The starting design was an 85-residue minibinder set against the pilus formation protein N-terminal domain-containing protein from Vibrio. Its first strand lay alongside a target strand, paired backbone to backbone.

Target sequence: MNFLSKLILPICLVTFSALGGQTIEPTSVTLTYGDSSISAEIGKDKKFAIIRNNDDEKLEFSGSVTKEYTDYIVDVLVIKDSKSNQSSSELKTTILVTKEQFDTLILIGGTNSEMFNITLK

Starting binder: MEKYRIFKSEYKKRSKDGMIIYPYKRFYIFEDGISHEPQLSESEKKEFSEEEIKEKVKEFLEENGKKVLSLEKKGNYYEAFVVPL

Predicted complex (target, then binder):
Amino acid sequence: MNFLSKLILPICLVTFSALGGQTIEPTSVTLTYGDSSISAEIGKDKKFAIIRNNDDEKLEFSGSVTKEYTDYIVDVLVIKDSKSNQSSSELKTTILVTKEQFDTLILIGGTNSEMFNITLK
Amino acid sequence: MEKYRIFKSEYKKRSKDGMIIYPYKRFYIFEDGISHEPQLSESEKKEFSEEEIKEKVKEFLEENGKKVLSLEKKGNYYEAFVVPL
Repeated sequence: MNFLSKLILPICLVTFSALGGQTIEPTSVTLTYGDSSISAEIGKDKKFAIIRNNDDEKLEFSGSVTKEYTDYIVDVLVIKDSKSNQSSSELKTTILVTKEQFDTLILIGGTNSEMFNITLK
Repeated sequence: MEKYRIFKSEYKKRSKDGMIIYPYKRFYIFEDGISHEPQLSESEKKEFSEEEIKEKVKEFLEENGKKVLSLEKKGNYYEAFVVPL
């Protein structure tokens, strides 16, 4: 066994950690938009909601995470009221998230100038 | 026979004066748990009915070599059963 077999162990550990993570219910959803992010905890009712309200914006991030066999159906609602630009945006998305997509950025919508991604943990 | 699950994303932007509305729809099409690249759909200035959405999904699948045997709404997503053309 050469040294390269030892270097593969981190990859195997990542797969093992993914299996362990797949037996644990997701706990949070993070919204990434522009240079900002916001995280919401998933409740026992499988719902999440959080509001950011500051001088630049009011942002409402809410939805649900429902397990379907080995996958997760994620419903997302984002309501963003930009105080600085005096404009508003609404994103309503339903997507499927697989076990392999945990901890990755998943595009959920928007435009080239205002893109929204989520990460499921 | 293959199963596809189809999801949508709806985005609207409105200025303060309400004169600009940018409805934007995307359809994310998944083949039996295998993720495909999301289809970037067009900017649309109108809402689509459920019948119009189903027709667009069917057209997309047929353009990609799938004959649609059934297409049903399952809550907030669609489920299609197809065979190769």

Binder residues 8, 10, 12, 14 and 16 made this pairing with the target's Thr94, Lys92, Glu90, Ser88 and Gln86. Nearby, the binder's Arg5, Phe7, Ser9 and Tyr11 met the target through their side chains, as did parts of its second strand. Every structure and outcome here was computed, and none was measured. Each trial edited the baseline, the best design up to that point.

Trial 1 made E10R, K13E and F30D. Glu10 had paired with target Lys92, Lys13 had grazed the target, and Phe30 had rested on target Leu96. The prediction flagged a large possible loss of affinity, with no reliable bound structure. Placing a carboxylate against leucine may have been costly.

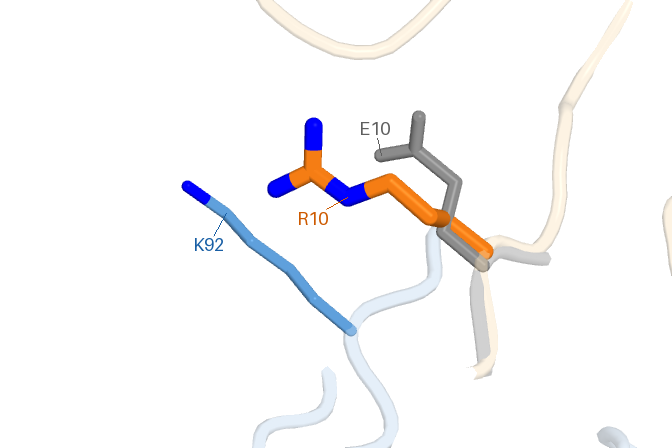
E10R beside target Lys92, with the old side chain gray, the new one orange and target residues blue. Each close-up shows one of several predicted models, with close polar atoms joined by dashes; a bond that most other predictions lack is treated as absent in the text.

Trial 2 made F7M, Y11G and N76M. Phe7 had covered target Ile73 and residues 94–96. Tyr11 had lain against target Leu91, Gly110 and Phe116, hydrogen bonding to Ser89 and Glu114, while Asn76 had bonded to target Asp75. Once these edits were made, the predicted interaction was severely undermined. No dependable pose remained, plausibly because two well-packed rings were gone.

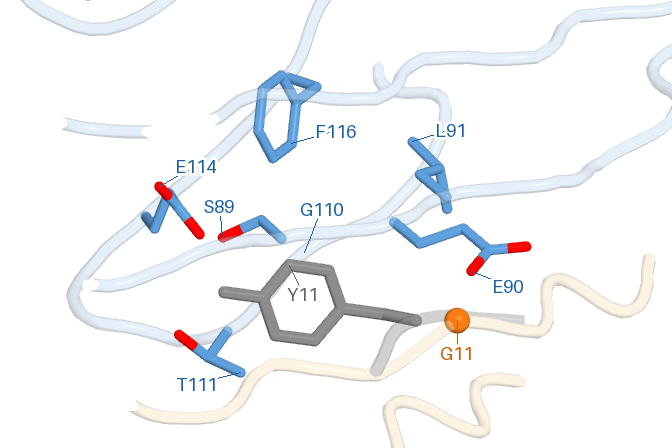
Y11G with target Ser89, Leu91, Glu114 and Phe116.

Trial 3 made Y22E, Y28F and N76K. Tyr22 had lacked steady contact, Tyr28 had leaned on target Ile95, and Asn76 had touched target Asp75 and Thr94. The complex was predicted to form more readily, and this became the baseline. Glu22 hydrogen bonded to target Thr111 and Ser113, Lys76 formed a salt bridge with target Asp75, and Phe28 made no steady contact. Either new polar link could explain the gain.

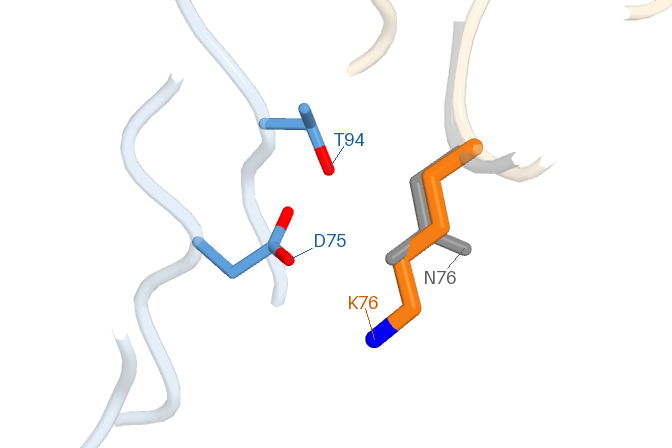
N76K with target Asp75 and Thr94.

Trial 4 made F7V, Y11N and E22T, replacing the ring on target Ile73, the ring on target Leu91 and the link to target Thr111 and Ser113. In this model, the binder appeared far worse at binding. It found no convincing placement, perhaps because the shorter side chains could not reach their partners.

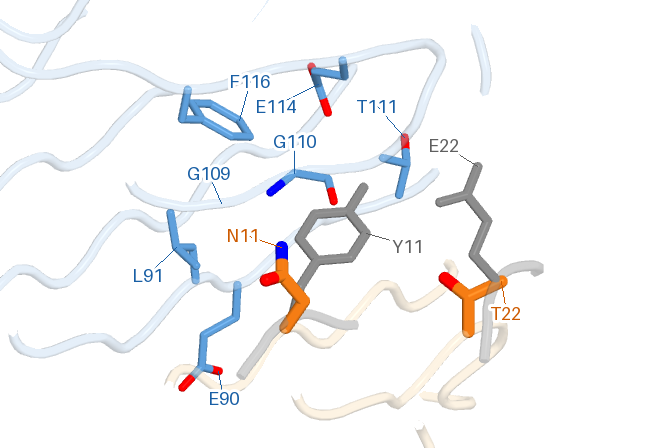
Y11N and E22T with target Leu91, Thr111, Glu114 and Phe116.

Trial 5 made F7I, Y11L and E31D. The same two rings were replaced, along with Glu31, which had skimmed target Leu96. A large possible drop in affinity was predicted, and the pose was unreliable. Isoleucine and leucine are hydrophobic, so ring shape or the tyrosine hydroxyl may have mattered too.

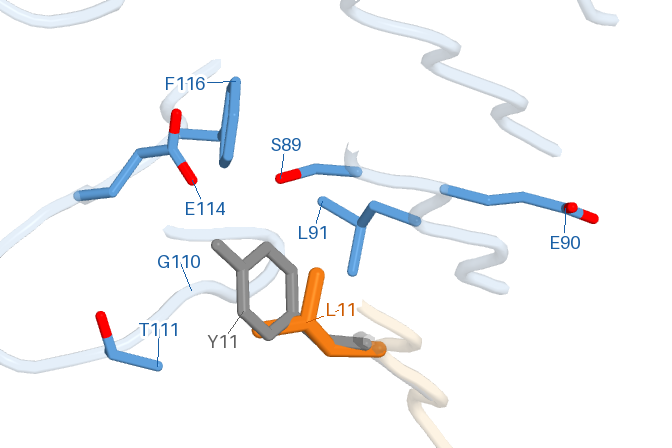
Y11L with target Ser89, Leu91, Glu114 and Phe116.

Trial 6 made Y11F, K13D and E22K. Tyr11 had hydrogen bonded to target Glu114, Lys13 had brushed that residue, and Glu22 had bonded to target Thr111 and Ser113. The modelled interaction was greatly weakened, without a trustworthy pose. Keeping a ring at 11 was not enough here, although the two charge reversals could have been as damaging as the missing hydroxyl.

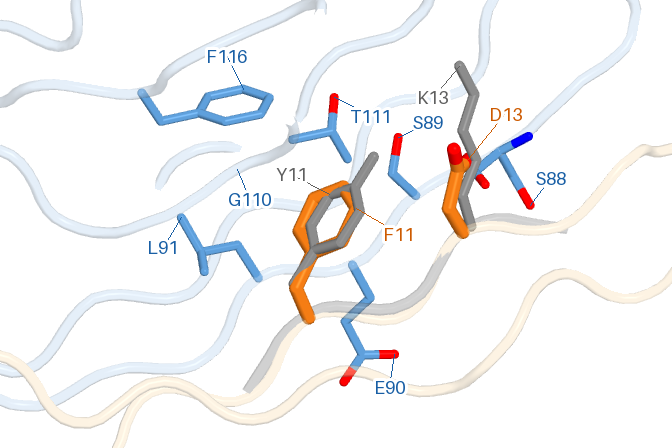
Y11F and K13D with target Ser88, Ser89, Leu91 and Phe116.

Trial 7 made E10K, S15N and Y24M. Glu10 had paired with target Lys92, Ser15 had skimmed target Gln86 and Ser87, and Tyr24 no longer held a steady contact. Upon these edits, the computed complex formed more readily, and all three were carried forward. Lys10 kept the backbone pairing, Asn15 stayed peripheral, and Met24 brushed target Gly110 and Thr111. These contacts did not explain the gain.

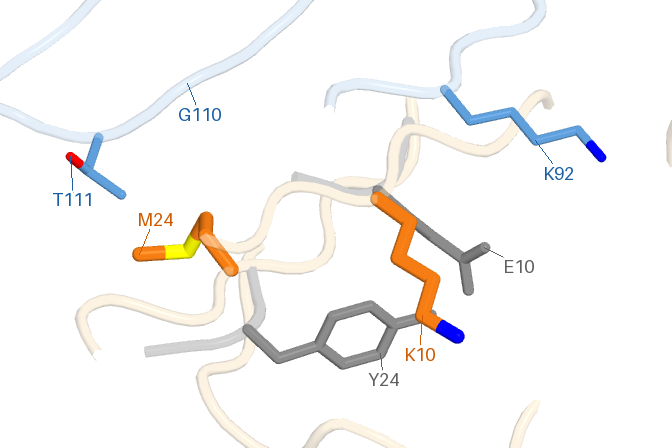
E10K and Y24M with target Lys92, Gly110 and Thr111, the old binder laid onto the new pose.

Trial 8 made K8I, H36P and F48M. Lys8 had paired with target Thr94, His36 had grazed target Gln101, and Phe48 had no steady partner. In this model, binding appeared about the same, and the baseline stood. The contacts were preserved, as might be expected when a pairing uses the backbone rather than the side chain.

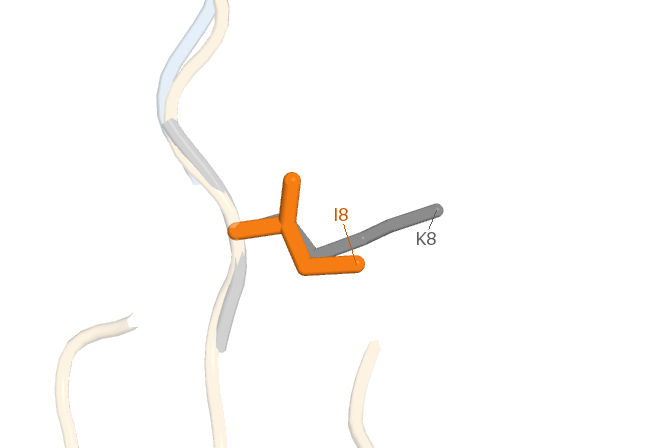
K8I, with no target residue near enough to be drawn.

Trial 9 made Y11Q, E42Y and K76Y. Tyr11 had bonded to target Ser89 and Glu114, Glu42 had no steady partner, and Lys76 had bridged to target Asp75. The prediction flagged a steep possible loss of affinity. Gln11 still touched target Leu91 and bonded to the Gly110 backbone, but lost Ser89, Glu114 and Phe116. The salt bridge and binder Phe30's packing also vanished, so the cost was probably shared.

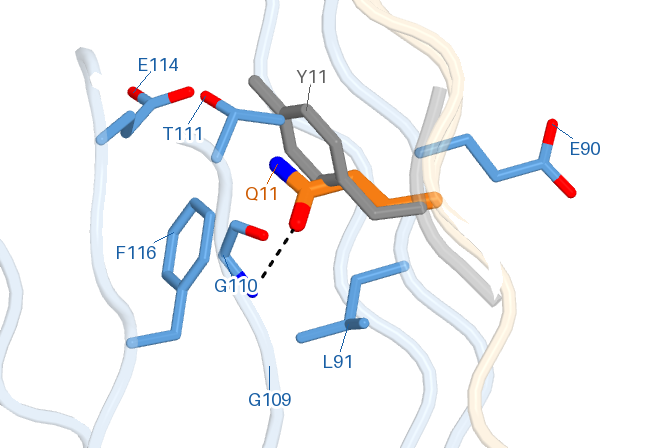
Y11Q with target Leu91, Gly110, Glu114 and Phe116.

Trial 10 made F7N, R26L and F28Y. Phe7 had covered target Ile73 and residues 94–96, Arg26 had bonded to the target's Gly110 backbone, and Phe28 had settled against target Ile95, Leu107 and Ile108. The predicted interaction was badly undermined. The pose shifted: Asn7 retained only target Ile95, Leu26 lost contact, Tyr28 met target Gly109 and Gly110, and binder Arg5 lost its salt bridges. A small polar residue at 7 likely suited this hydrophobic patch poorly.

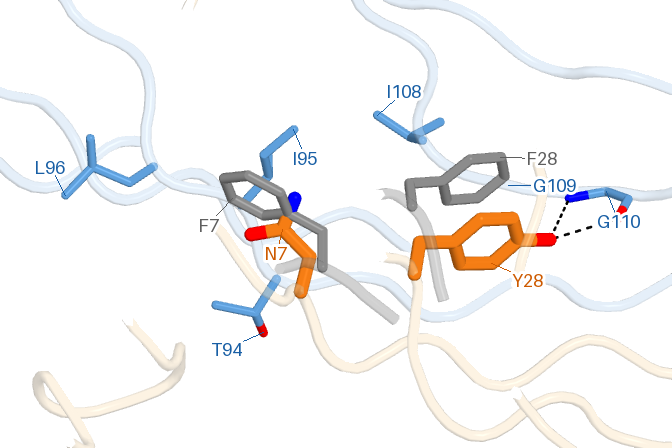
F28Y and F7N with target Ile95, Leu96, Ile108 and Gly110, the old binder laid onto the new pose.

Trial 11 made R5N, K16M and E22Q. Arg5 had formed salt bridges with target Glu68 and Asp71, Lys16 had paired with target Gln86, and Glu22 had bonded to target Thr111 and Ser113. The complex was expected to form far less readily, and no credible pose emerged. Short, neutral asparagine cannot make salt bridges, which offered one explanation.

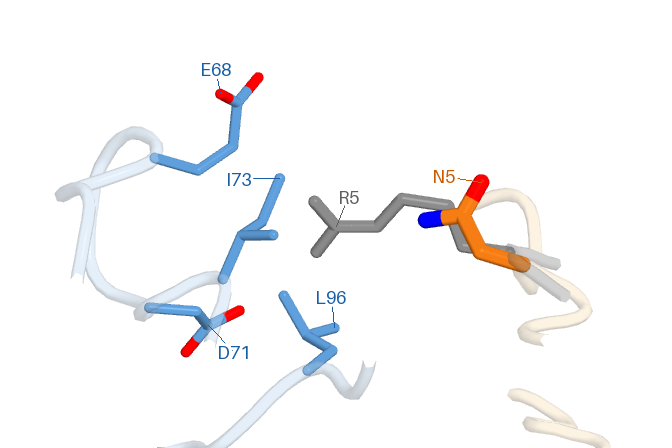
R5N with target Glu68, Asp71, Ile73 and Leu96.

Trial 12 made K8I, K25I and K56F. Of these lysines, only Lys8 had steadily touched the target, through its backbone bond to Thr94. In this model, the edits left the binder better at binding, and it became the baseline. Ile8 kept that bond, Ile25 and Phe56 made no steady contact, and binder His36 now rested on target Thr98. The benefit may have been indirect, since isoleucine favors strands and could have steadied the binder's sheet.

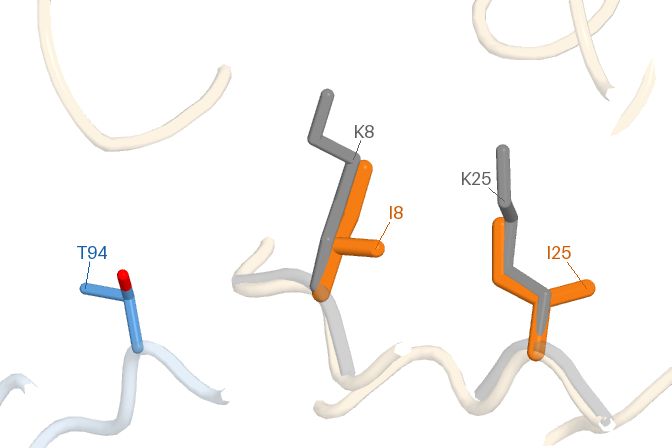
K8I and K25I with target Thr94.

Trial 13 made E31I, H36P and K66Y. His36 had lain against target Thr98, Glu100 and Gln101, with a backbone hydrogen bond to Gln101; the other two had no steady partners. A possible loss of affinity was predicted. Pro36 only grazed target Gln101, and neither Ile31 nor Tyr66 engaged the target. The lost loop contacts may have contributed, but the edits were not separated.

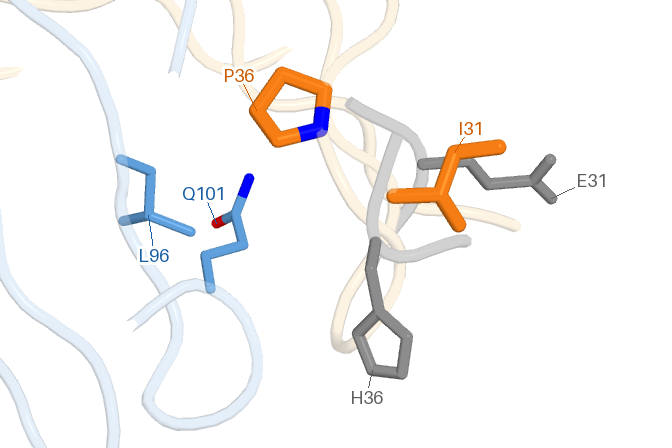
H36P and E31I with target Leu96 and Gln101, the old binder laid onto the new pose.

Trial 14 made N15Q, F28S and K76G. Asn15 had brushed target Gln86, Phe28 had covered target Ile95, Leu107 and Ile108, and Lys76 had bridged to target Asp75. Once these edits were made, the computed interaction was much weaker. Gln15 stayed peripheral, Ser28 lost contact, and Gly76 offered only a backbone bond to target Thr94. Binder Glu22 also lost its hydrogen bonds. Removing both hydrophobic packing and a charge pair probably loosened the fit.

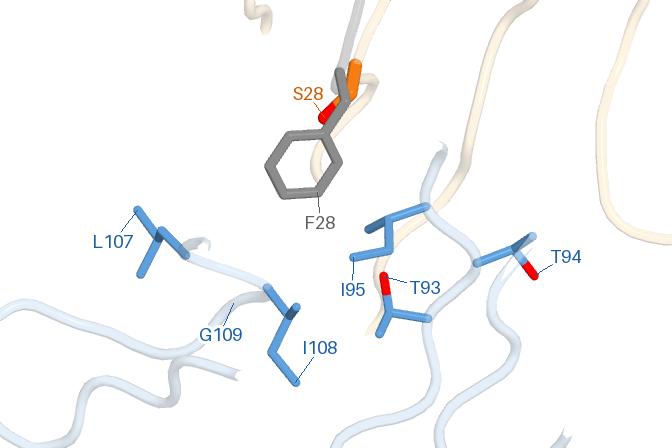
F28S with target Ile95, Leu107 and Ile108.

Trial 15 made H36P, Q39M and L85I. Only His36 had steadily touched the target, at Thr98, Glu100 and Gln101. The complex was predicted to form about as readily, so the baseline was kept. Pro36 packed against target Gln101 alone. Histidine thus seemed dispensable, and proline by itself was unlikely to explain trial 13.

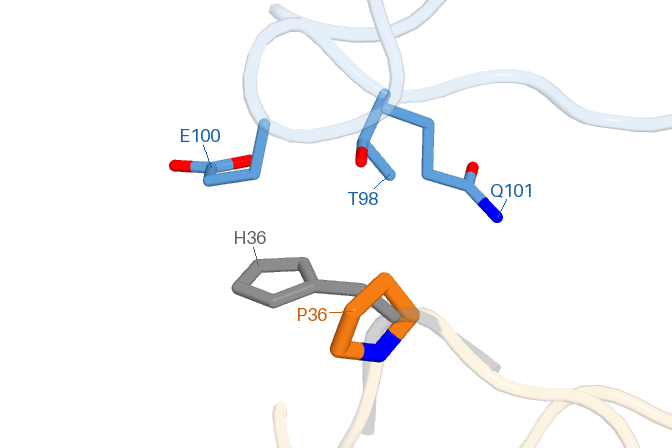
H36P with target Thr98, Glu100 and Gln101.

Trial 16 made R26M, E31I and S41A. Arg26 had bonded to the target's Gly110 backbone and leaned on Met115, while the others lacked steady contacts. In this model, binding appeared no better or worse, and the edits were not kept. Met26 lay against target Gly109 and Met115, and binder Met24 met target Gly110. This packing may have offset the lost hydrogen bond.

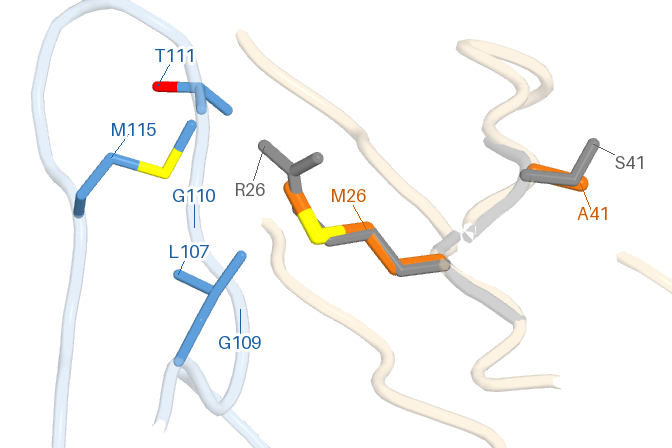
R26M and S41A with target Gly109, Gly110 and Met115.

Trial 17 made R5I, K13F and R14M. Arg5 had bridged to target Glu68 and Asp71, Lys13 had skimmed target residues 87–89, and Arg14 had paired with target Ser88. The prediction flagged a large possible loss of affinity. Ile5 made no steady contact, Phe13 rested on target Ser87, and Met14 kept the pairing. As in trial 11, losing the positive charge at 5 was a plausible cause.

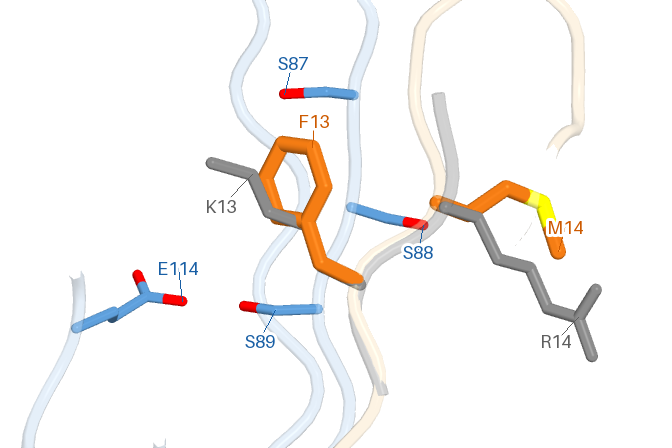
K13F and R14M with target Ser87, Ser88, Ser89 and Glu114.

The best design was that of trial 12, carrying K8I, E10K, S15N, Y22E, Y24M, K25I, Y28F, K56F and N76K. It was predicted to bind far better than the start, with a confidently modelled interface.

Final binder: MEKYRIFISKYKKRNKDGMIIEPMIRFFIFEDGISHEPQLSESEKKEFSEEEIKEFVKEFLEENGKKVLSLEKKGKYYEAFVVPL

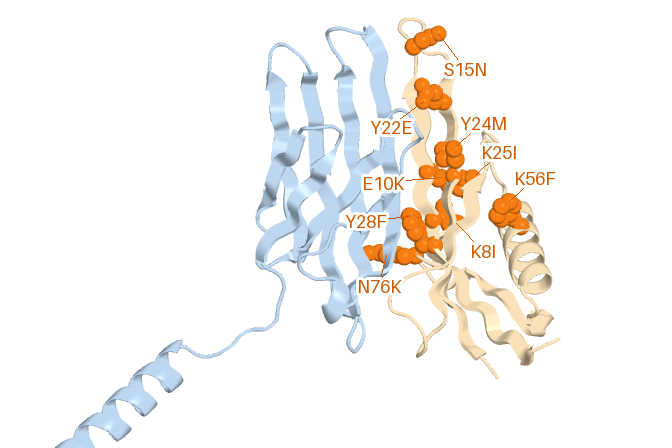
The final complex, with the target pale blue, the binder pale orange and side chains that differ from the start as orange spheres.

The predictions favored a binder strand paired with target residues 86–94, with latitude in the side chains at binder positions 8 and 10. They favored phenylalanine at 7 over target Ile73 and Leu96, and tyrosine at 11, its ring against target Leu91 and Phe116 and its hydroxyl able to reach Ser89 and Glu114. Around these, the preferred design placed phenylalanines at 28 and 30 on the hydrophobic surface near target Ile95, arginine at 5 against target Glu68 and Asp71, lysine at 76 against target Asp75, and glutamate at 22 by target Thr111 and Ser113. Binder positions 26 and 36 were more forgiving.

Because edits came in groups, each preference remained an inference. On that footing, the predictions argued against replacing the rings at 7 and 11, putting small polar residues at 28 or 30, or giving up the charges at 5, 22 and 76.